The target is lactoylglutathione lyase from Archaea.

Target sequence: MYFEEEDLDSFLKKLKEMNSIEYVHELKEQPWGQRVIRFYDPDMHIIEVGEPMESVVKRLLSEGLPVEETSKRTLMPEEFVRQFL

Starting nanobody, numbered sequentially along the chain: EVQLVESGGGLVQTGGSLRLSCTASGSISSFDVMGWYRQVPGTQYELVAGINIDGTPTYEDSVKGRFTISRDNAKNTLYLQMNSLKPEDTGMYYCAGFTYRGGRDSWGQGTQVTVSS

This is the structural model for those sequences.
């Protein structure tokens, strides 16, 4: 099951406070900049949580990556990236 | 889950051409985006060419005008036509497909391209 979190850092802080969570992996940043994490629910089903691509683009721009480089990294068109300047 | 297999690499002289192919074990339409990446020993992976989410191609500046990426959904194949090859194009070339929903990546094993001077 997949969910989106615009503020993944805040979500992770709350998740770690629970102390009972079994993680599939630690927070991972994919080559295209998206951060994702996977963990188990109480029934051992995998929960997947990732950033929406709008949030990824906003974050890369705020870190100083130019529009063209943000577009190439995310494979989102420059037109899309410019919406978040 | 979807496996990607590259082919078409090899040894070629400066000024030569190669055509890389990447065949998927399933439908490449399941990926949001696809691309070719390369690695030269001692460096990180770099994007060579990609097909954006809107279907438009993008290229690294050093290959622009020399390389052409294309996708054939009916054949489940991604191509990279590499013309006017230079020694600095030497490296291991990887095909990749990504799905934003789920944050998932699929990579091939790589195919070696060696350009002699």
């Amino acid at each position: 099951m997949y969910f989106e979190e615009e503020d993944l850092d805040s979500f992770l802080k709350k998740l770690k406070e629970m102390n009972s969570i079994e993680y599939v992996h630690e927070l991972k940043e994919q080559p295209w900049g998206q951060r994702v994490i996977r963990f188990y629910d109480p029934d051992m089903h995998i929960i997947e949580v990732g950033e929406p691509m709008e949030s990824v683009v906003k974050r890369l721009l705020s870190e100083g990556l130019p529009v063209e480089e943000t577009s190439k990294r995310t494979l989102m068109p420059e037109e899309f990236v410019r919406q978040f300047l | 889950e979807v496996q990607l297999v590259e082919s078409g690499g090899g040894l070629v002289q400066t000024g030569g051409s190669l055509r890389l192919s990447c065949t998927a074990s399933g439908s490449i339409s399941s990926f949001d985006v696809m691309g070719w990446y390369r690695q030269v020993p001692g460096t990180q992976y770099e994007l060579v060419a990609g097909i954006n989410i809107d279907g438009t191609p993008t290229y690294e500046d050093s290959v622009k005008g020399r390389f052409t990426i294309s996708r054939d959904n009916a054949k489940n194949t991604l191509y990279l036509q590499m013309n006017s090859l230079k020694p600095e194009d030497t490296g291991m070339y990887y095909c990749a497909g990504f799905t934003y929903r789920g944050g998932r990546d699929s990579w091939g094993q790589g195919t070696q391209v060696t350009v002699s001077s």

All structures and changes in binding described here come from prediction, not from measurement.

## Trial 1: Y100Q and G102Y

Making Y100Q and G102Y in the binder's CDR3 is predicted to be strongly deleterious. In the starting design, Y100 lies against target W32, M53 and M76 and hydrogen-bonds to the target backbone at T74 and L75, while the G102 backbone bonds to target R38. The variant has no reliable placement. Losing the aromatic ring or crowding position 102 could each be responsible.

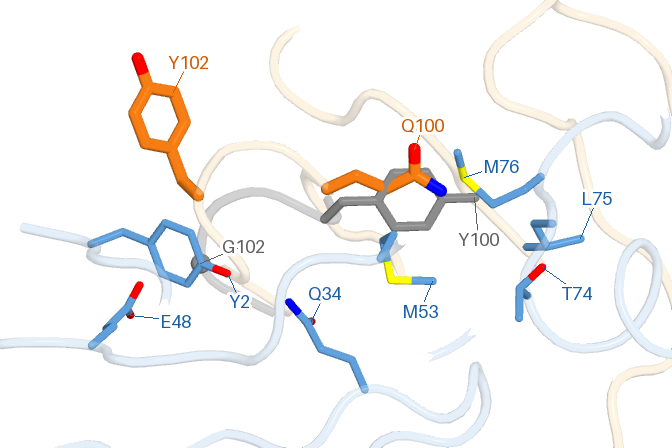
Y100Q and G102Y, with old side chains in gray, new ones in orange, and target residues including Y2, M53 and L75 in blue. Each close-up shows one of several predicted models, with close polar atoms joined by dashes; some don't hold up in repeat predictions, and the text doesn't count them.

## Trial 2: D105E

With D105E in CDR3, predicted binding is essentially unchanged. Both acids touch target W32, and the longer glutamate also forms a salt bridge with target K28. That added pairing brings no evident benefit, so the starting design remains the incumbent.

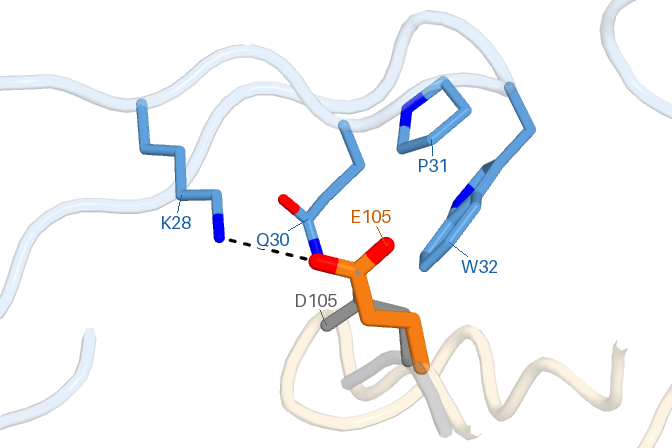
D105E beside target K28, P31 and W32.

## Trial 3: Y59W and Y100R

Together, Y59W and Y100R are expected to reduce affinity greatly. Binder Y59, in CDR2, originally makes a backbone hydrogen bond to target K72, but the variant's contacts cannot be assigned with confidence. Charged arginine may be a poor match for the target tryptophan and methionines around Y100, although the bulkier W59 could also contribute.

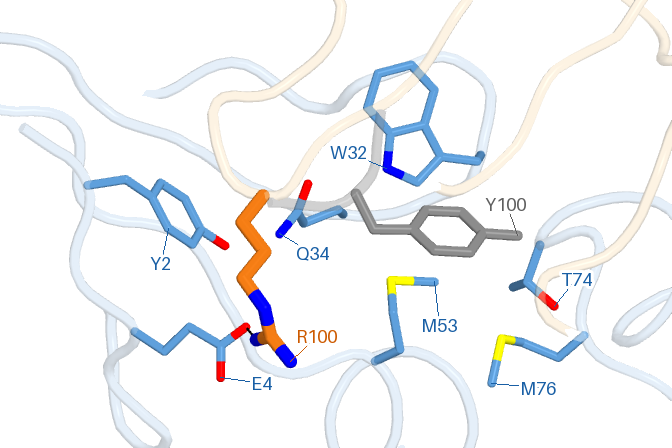
Y100R with target W32, M53 and M76.

## Trial 4: R101D and G103S

The CDR3 replacements R101D and G103S make the modelled interaction much weaker. In the incumbent, R101 rests on target Y2 and the G103 backbone hydrogen-bonds to target Q30. No dependable binding geometry emerges for the variant. Aspartate shortens the side chain and reverses its charge, while serine may alter the loop's turn, and their effects cannot be separated.

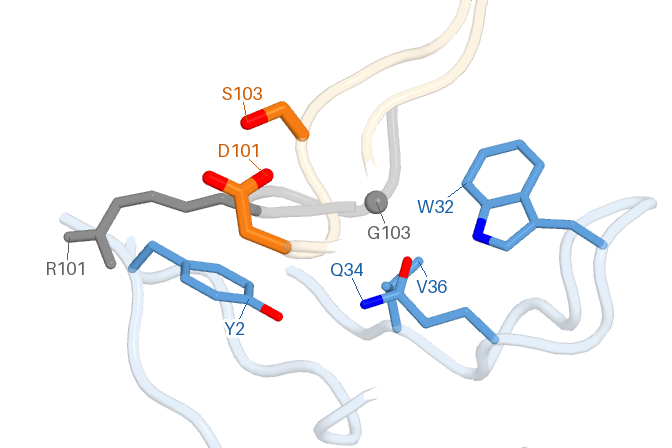
R101D and G103S overlaid on the incumbent's pose, near target Y2, Q34 and V36.

## Trial 5: D105Q

D105Q is predicted to be deleterious. Glutamine keeps the contact with target W32 and adds its neighbor P31, but binder F98 loses touch with target L75. Since the similarly sized glutamate is tolerated, negative charge may be what matters at position 105.

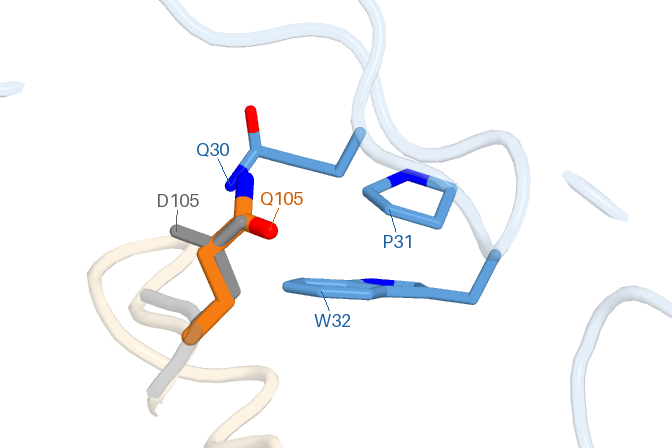
D105Q alongside target Q30, P31 and W32.

## Trial 6: T56S and G103P

With T56S in CDR2 and G103P in CDR3, predicted binding is improved. Position 56 has no consistent target contact before or after. Proline 103 trades glycine's backbone hydrogen bond to target Q30 for one to target R38, and nestles against target Y2, Q30, W32, Q34 and V36. Binder R101 gains a salt bridge with target E4, while the hydrogen bonds from binder Y100 to target L75 and from binder G102 to target R38 disappear.

The proline ring plausibly fills space that glycine leaves empty, though neither replacement is tested alone. Both pass into the new incumbent.

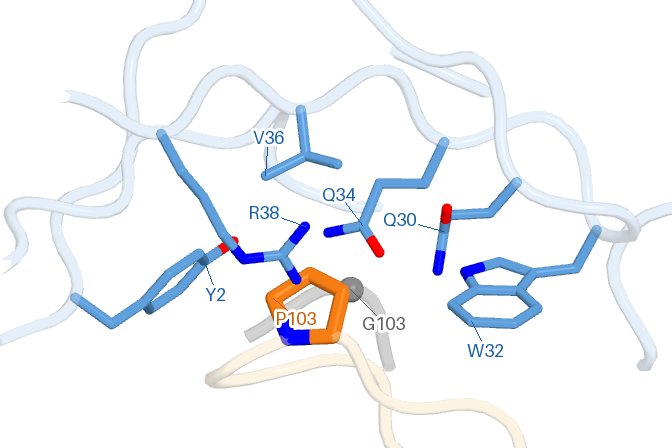
G103P among target Y2, Q30, W32, Q34, V36 and R38.

## Trial 7: Y59R

Y59R is expected to reduce affinity sharply. The incumbent's tyrosine only grazes target K72, whereas arginine lies against it, and the binder shifts. Some contacts appear, including binder Y37 with target L75, but binder N52 leaves target L75 and P77, and binder I53 loses its backbone hydrogen bond with L75. Placing a positive charge beside a lysine may be what unsettles CDR2.

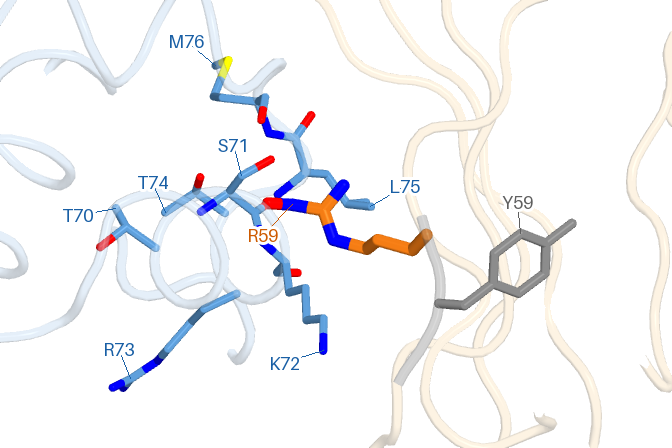
Y59R next to the target stretch from T70 to M76.

## Trial 8: G102P

After G102P, the modelled interaction gets stronger. Glycine only brushes target Y2 and E48, whereas proline sits against Y2, and binder R101 now packs against its salt-bridge partner, target E4. The ring offers nonpolar surface to the aromatic side chain and probably steadies the loop. This variant becomes the incumbent.

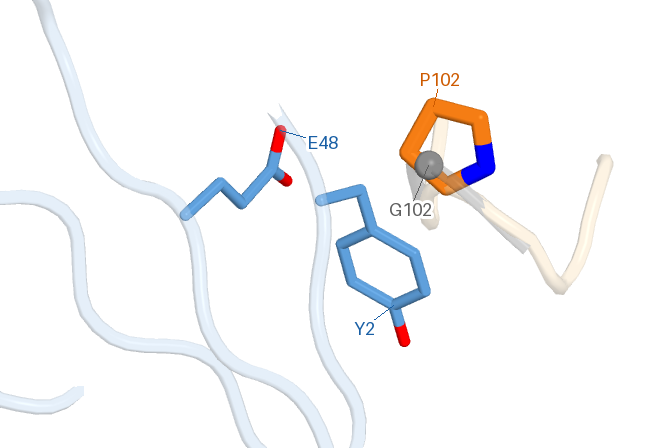
G102P with target Y2 and E48.

## Trial 9: Y100L and P103K

Combining Y100L with P103K is predicted to be highly deleterious, and the variant cannot be placed reliably. Leucine lacks the aromatic ring that meets target W32, M53 and M76. Lysine puts a long, charged chain where proline fits against target Y2, Q30, Q34 and V36. Either could explain the loss.

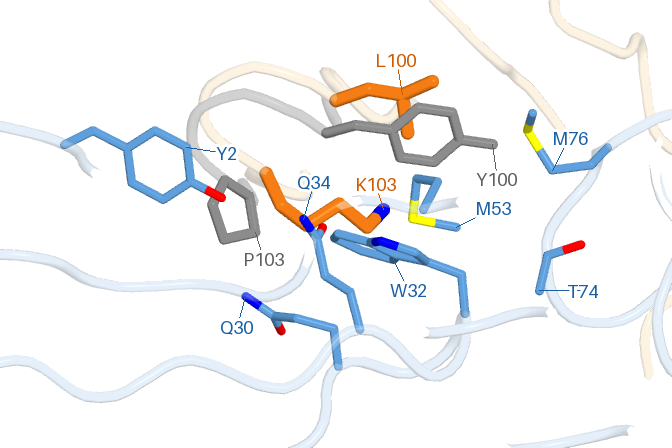
Y100L and P103K overlaid on the incumbent's pose, with target Q30, W32, Q34 and M76.

## Trial 10: F98N and P102I

With F98N and P102I, predicted binding is greatly reduced. The incumbent's F98 spans target W32 and L75, and its P102 touches target Y2. The variant yields no trustworthy arrangement. Small, polar asparagine would seem a poor substitute between hydrophobic partners, but branched isoleucine may also distort the loop.

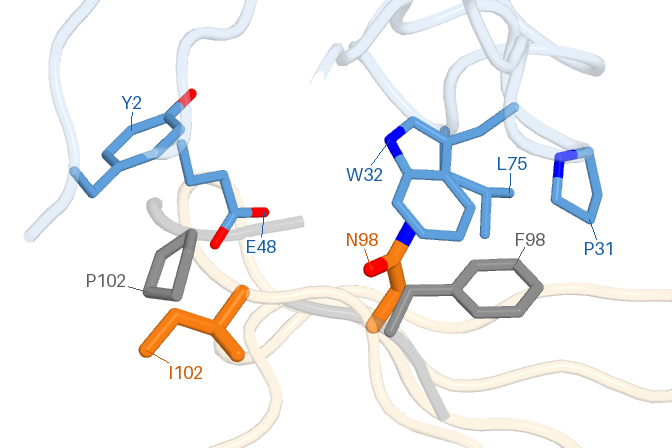
F98N and P102I superimposed on the incumbent's pose, with target Y2, W32 and L75.

## Trial 11: I53V and P103N

I53V and P103N leave the modelled interaction far weaker. Valine preserves isoleucine's backbone bond to target L75 and its contacts with target M76 and P77. Asparagine hydrogen-bonds to target Q30, Q34, R38 and E48 but lacks proline's contact with target Y2, and binder N52 parts from target P77. The new polar bonds may not repay the cost of shedding water and freeing the loop, although a role for valine is not excluded.

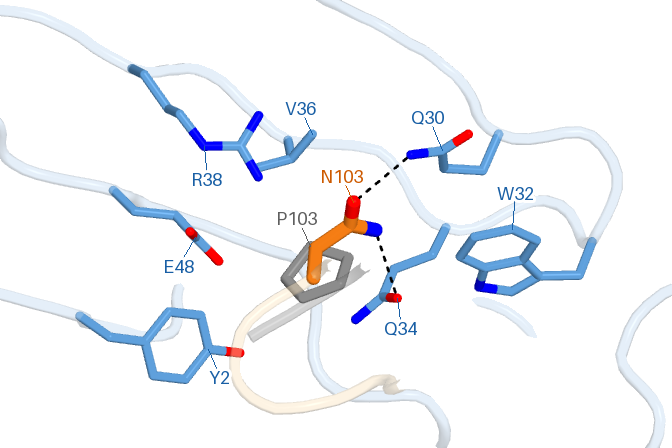
P103N amid target Y2, Q30, Q34, R38 and E48.

## Trial 12: R104E

The charge reversal R104E is predicted to be neutral. Arginine pairs with target E48 while sitting near the like charge of target R38. Glutamate does the converse, pairing with R38 and sitting near E48. Attraction and repulsion appear to balance similarly either way, and the incumbent keeps R104.

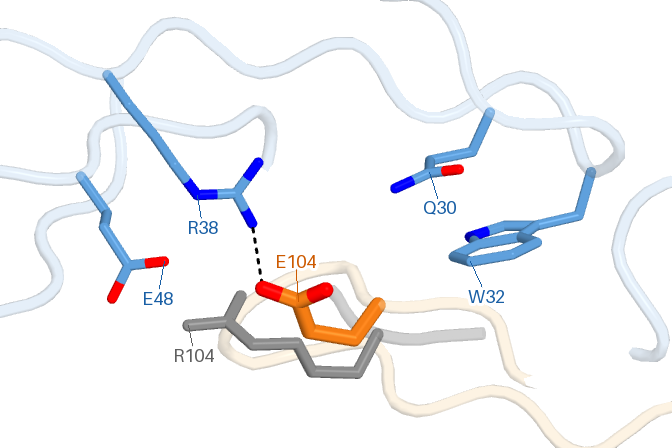
R104E near target R38 and E48.

## Trial 13: P102S

P102S leaves predicted binding about the same. Serine still touches target Y2 and adds a hydrogen bond to target E48, while binder I53 and R101 lose packing against target P77 and E4, respectively. These changes may offset each other, and a ring seems not to be essential here. P102 is retained.

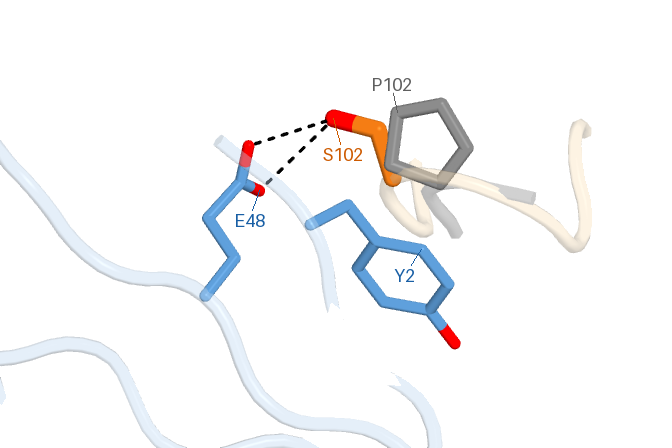
P102S beside target Y2 and E48.

## Trial 14: T58K and P102G

Pairing T58K with P102G is expected to reduce affinity severely. Binder T58, in CDR2, hardly reaches the target, whereas lysine hydrogen-bonds to target S71 and lies against it and K72. The binder repositions, losing the N52 contacts and the I53 backbone bond to target L75, as in trial 7. Glycine 102 gives up close packing on target Y2 and undoes the gain of trial 8, so lysine cannot take all the blame.

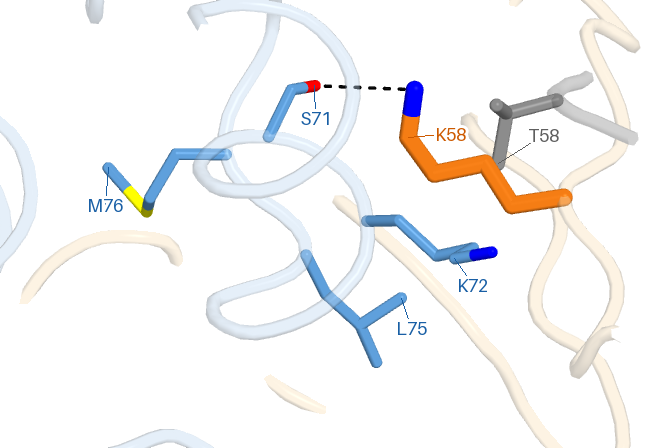
T58K with target S71, K72, L75 and M76.

## Trial 15: T99S and R101K

The conservative replacements T99S and R101K are predicted to be neutral together. Either residue at position 99 only skims target W32 and Q34. Lysine reproduces arginine's packing against target Y2 and E4 and its salt bridge to E4, which probably explains the tolerance, although binder K64 loses its pairing with target E68. The incumbent stands.

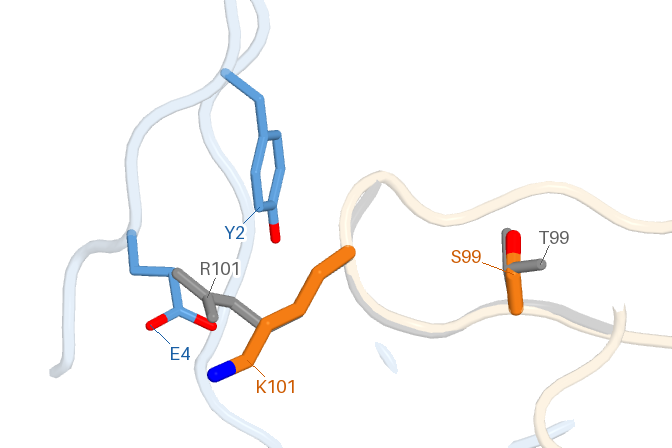
T99S and R101K with target Y2 and E4.

## Trial 16: P103K

With P103K alone, the modelled interaction gets much weaker, and no credible bound arrangement is found. The surface formed by target Y2, Q30, Q34 and V36 apparently suits compact proline far better than a flexible, charged chain. This replacement could by itself account for trial 9, leaving the effect of Y100L unknown.

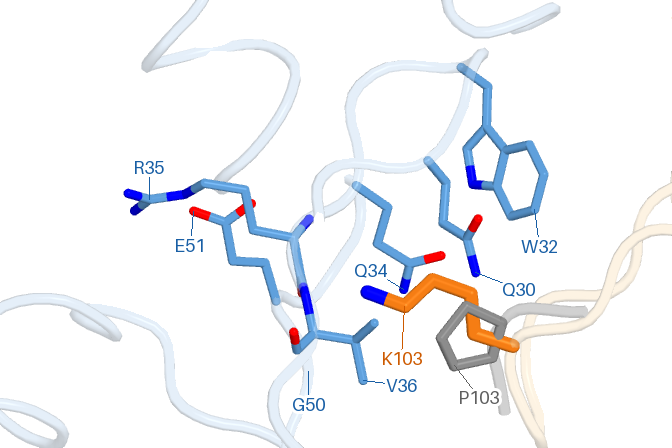
P103K overlaid on the incumbent's pose, near target Q30, Q34 and V36.

## What the target asks of a binder

The best design overall carries T56S, G102P and G103P. Its predicted binding is much improved over the start, and its interface is modelled with confidence.

Final sequence: EVQLVESGGGLVQTGGSLRLSCTASGSISSFDVMGWYRQVPGTQYELVAGINIDGSPTYEDSVKGRFTISRDNAKNTLYLQMNSLKPEDTGMYYCAGFTYRPPRDSWGQGTQVTVSS

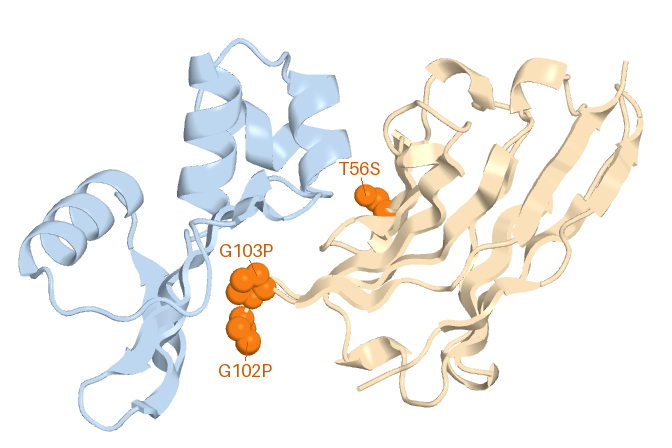
The final complex, with the target in pale blue, the binder in pale orange, and the T56S, G102P and G103P side chains as orange spheres.

The predictions favor a compact CDR3 turn. Proline is the best residue tried at binder position 103, against target Y2, Q30, Q34 and V36, while proline or serine serves at 102. Arginine or lysine at 101 pairs with target E4, position 104 accepts either charge, and 105 prefers an acid. Aromatic F98 and Y100 cover the hydrophobic patch of target W32, M53, L75 and M76 and appear worth keeping, though neither is replaced alone.

In CDR2, the predictions favor keeping N52 and a hydrophobic residue at 53 against target L75 to P77, with the backbone bond to L75 intact. They argue against arginine at 59, and possibly lysine at 58, near target K72, and against lysine at 103. Extra hydrogen bonds or salt bridges do not reliably raise predicted affinity, so they are a poor reason to give up close packing.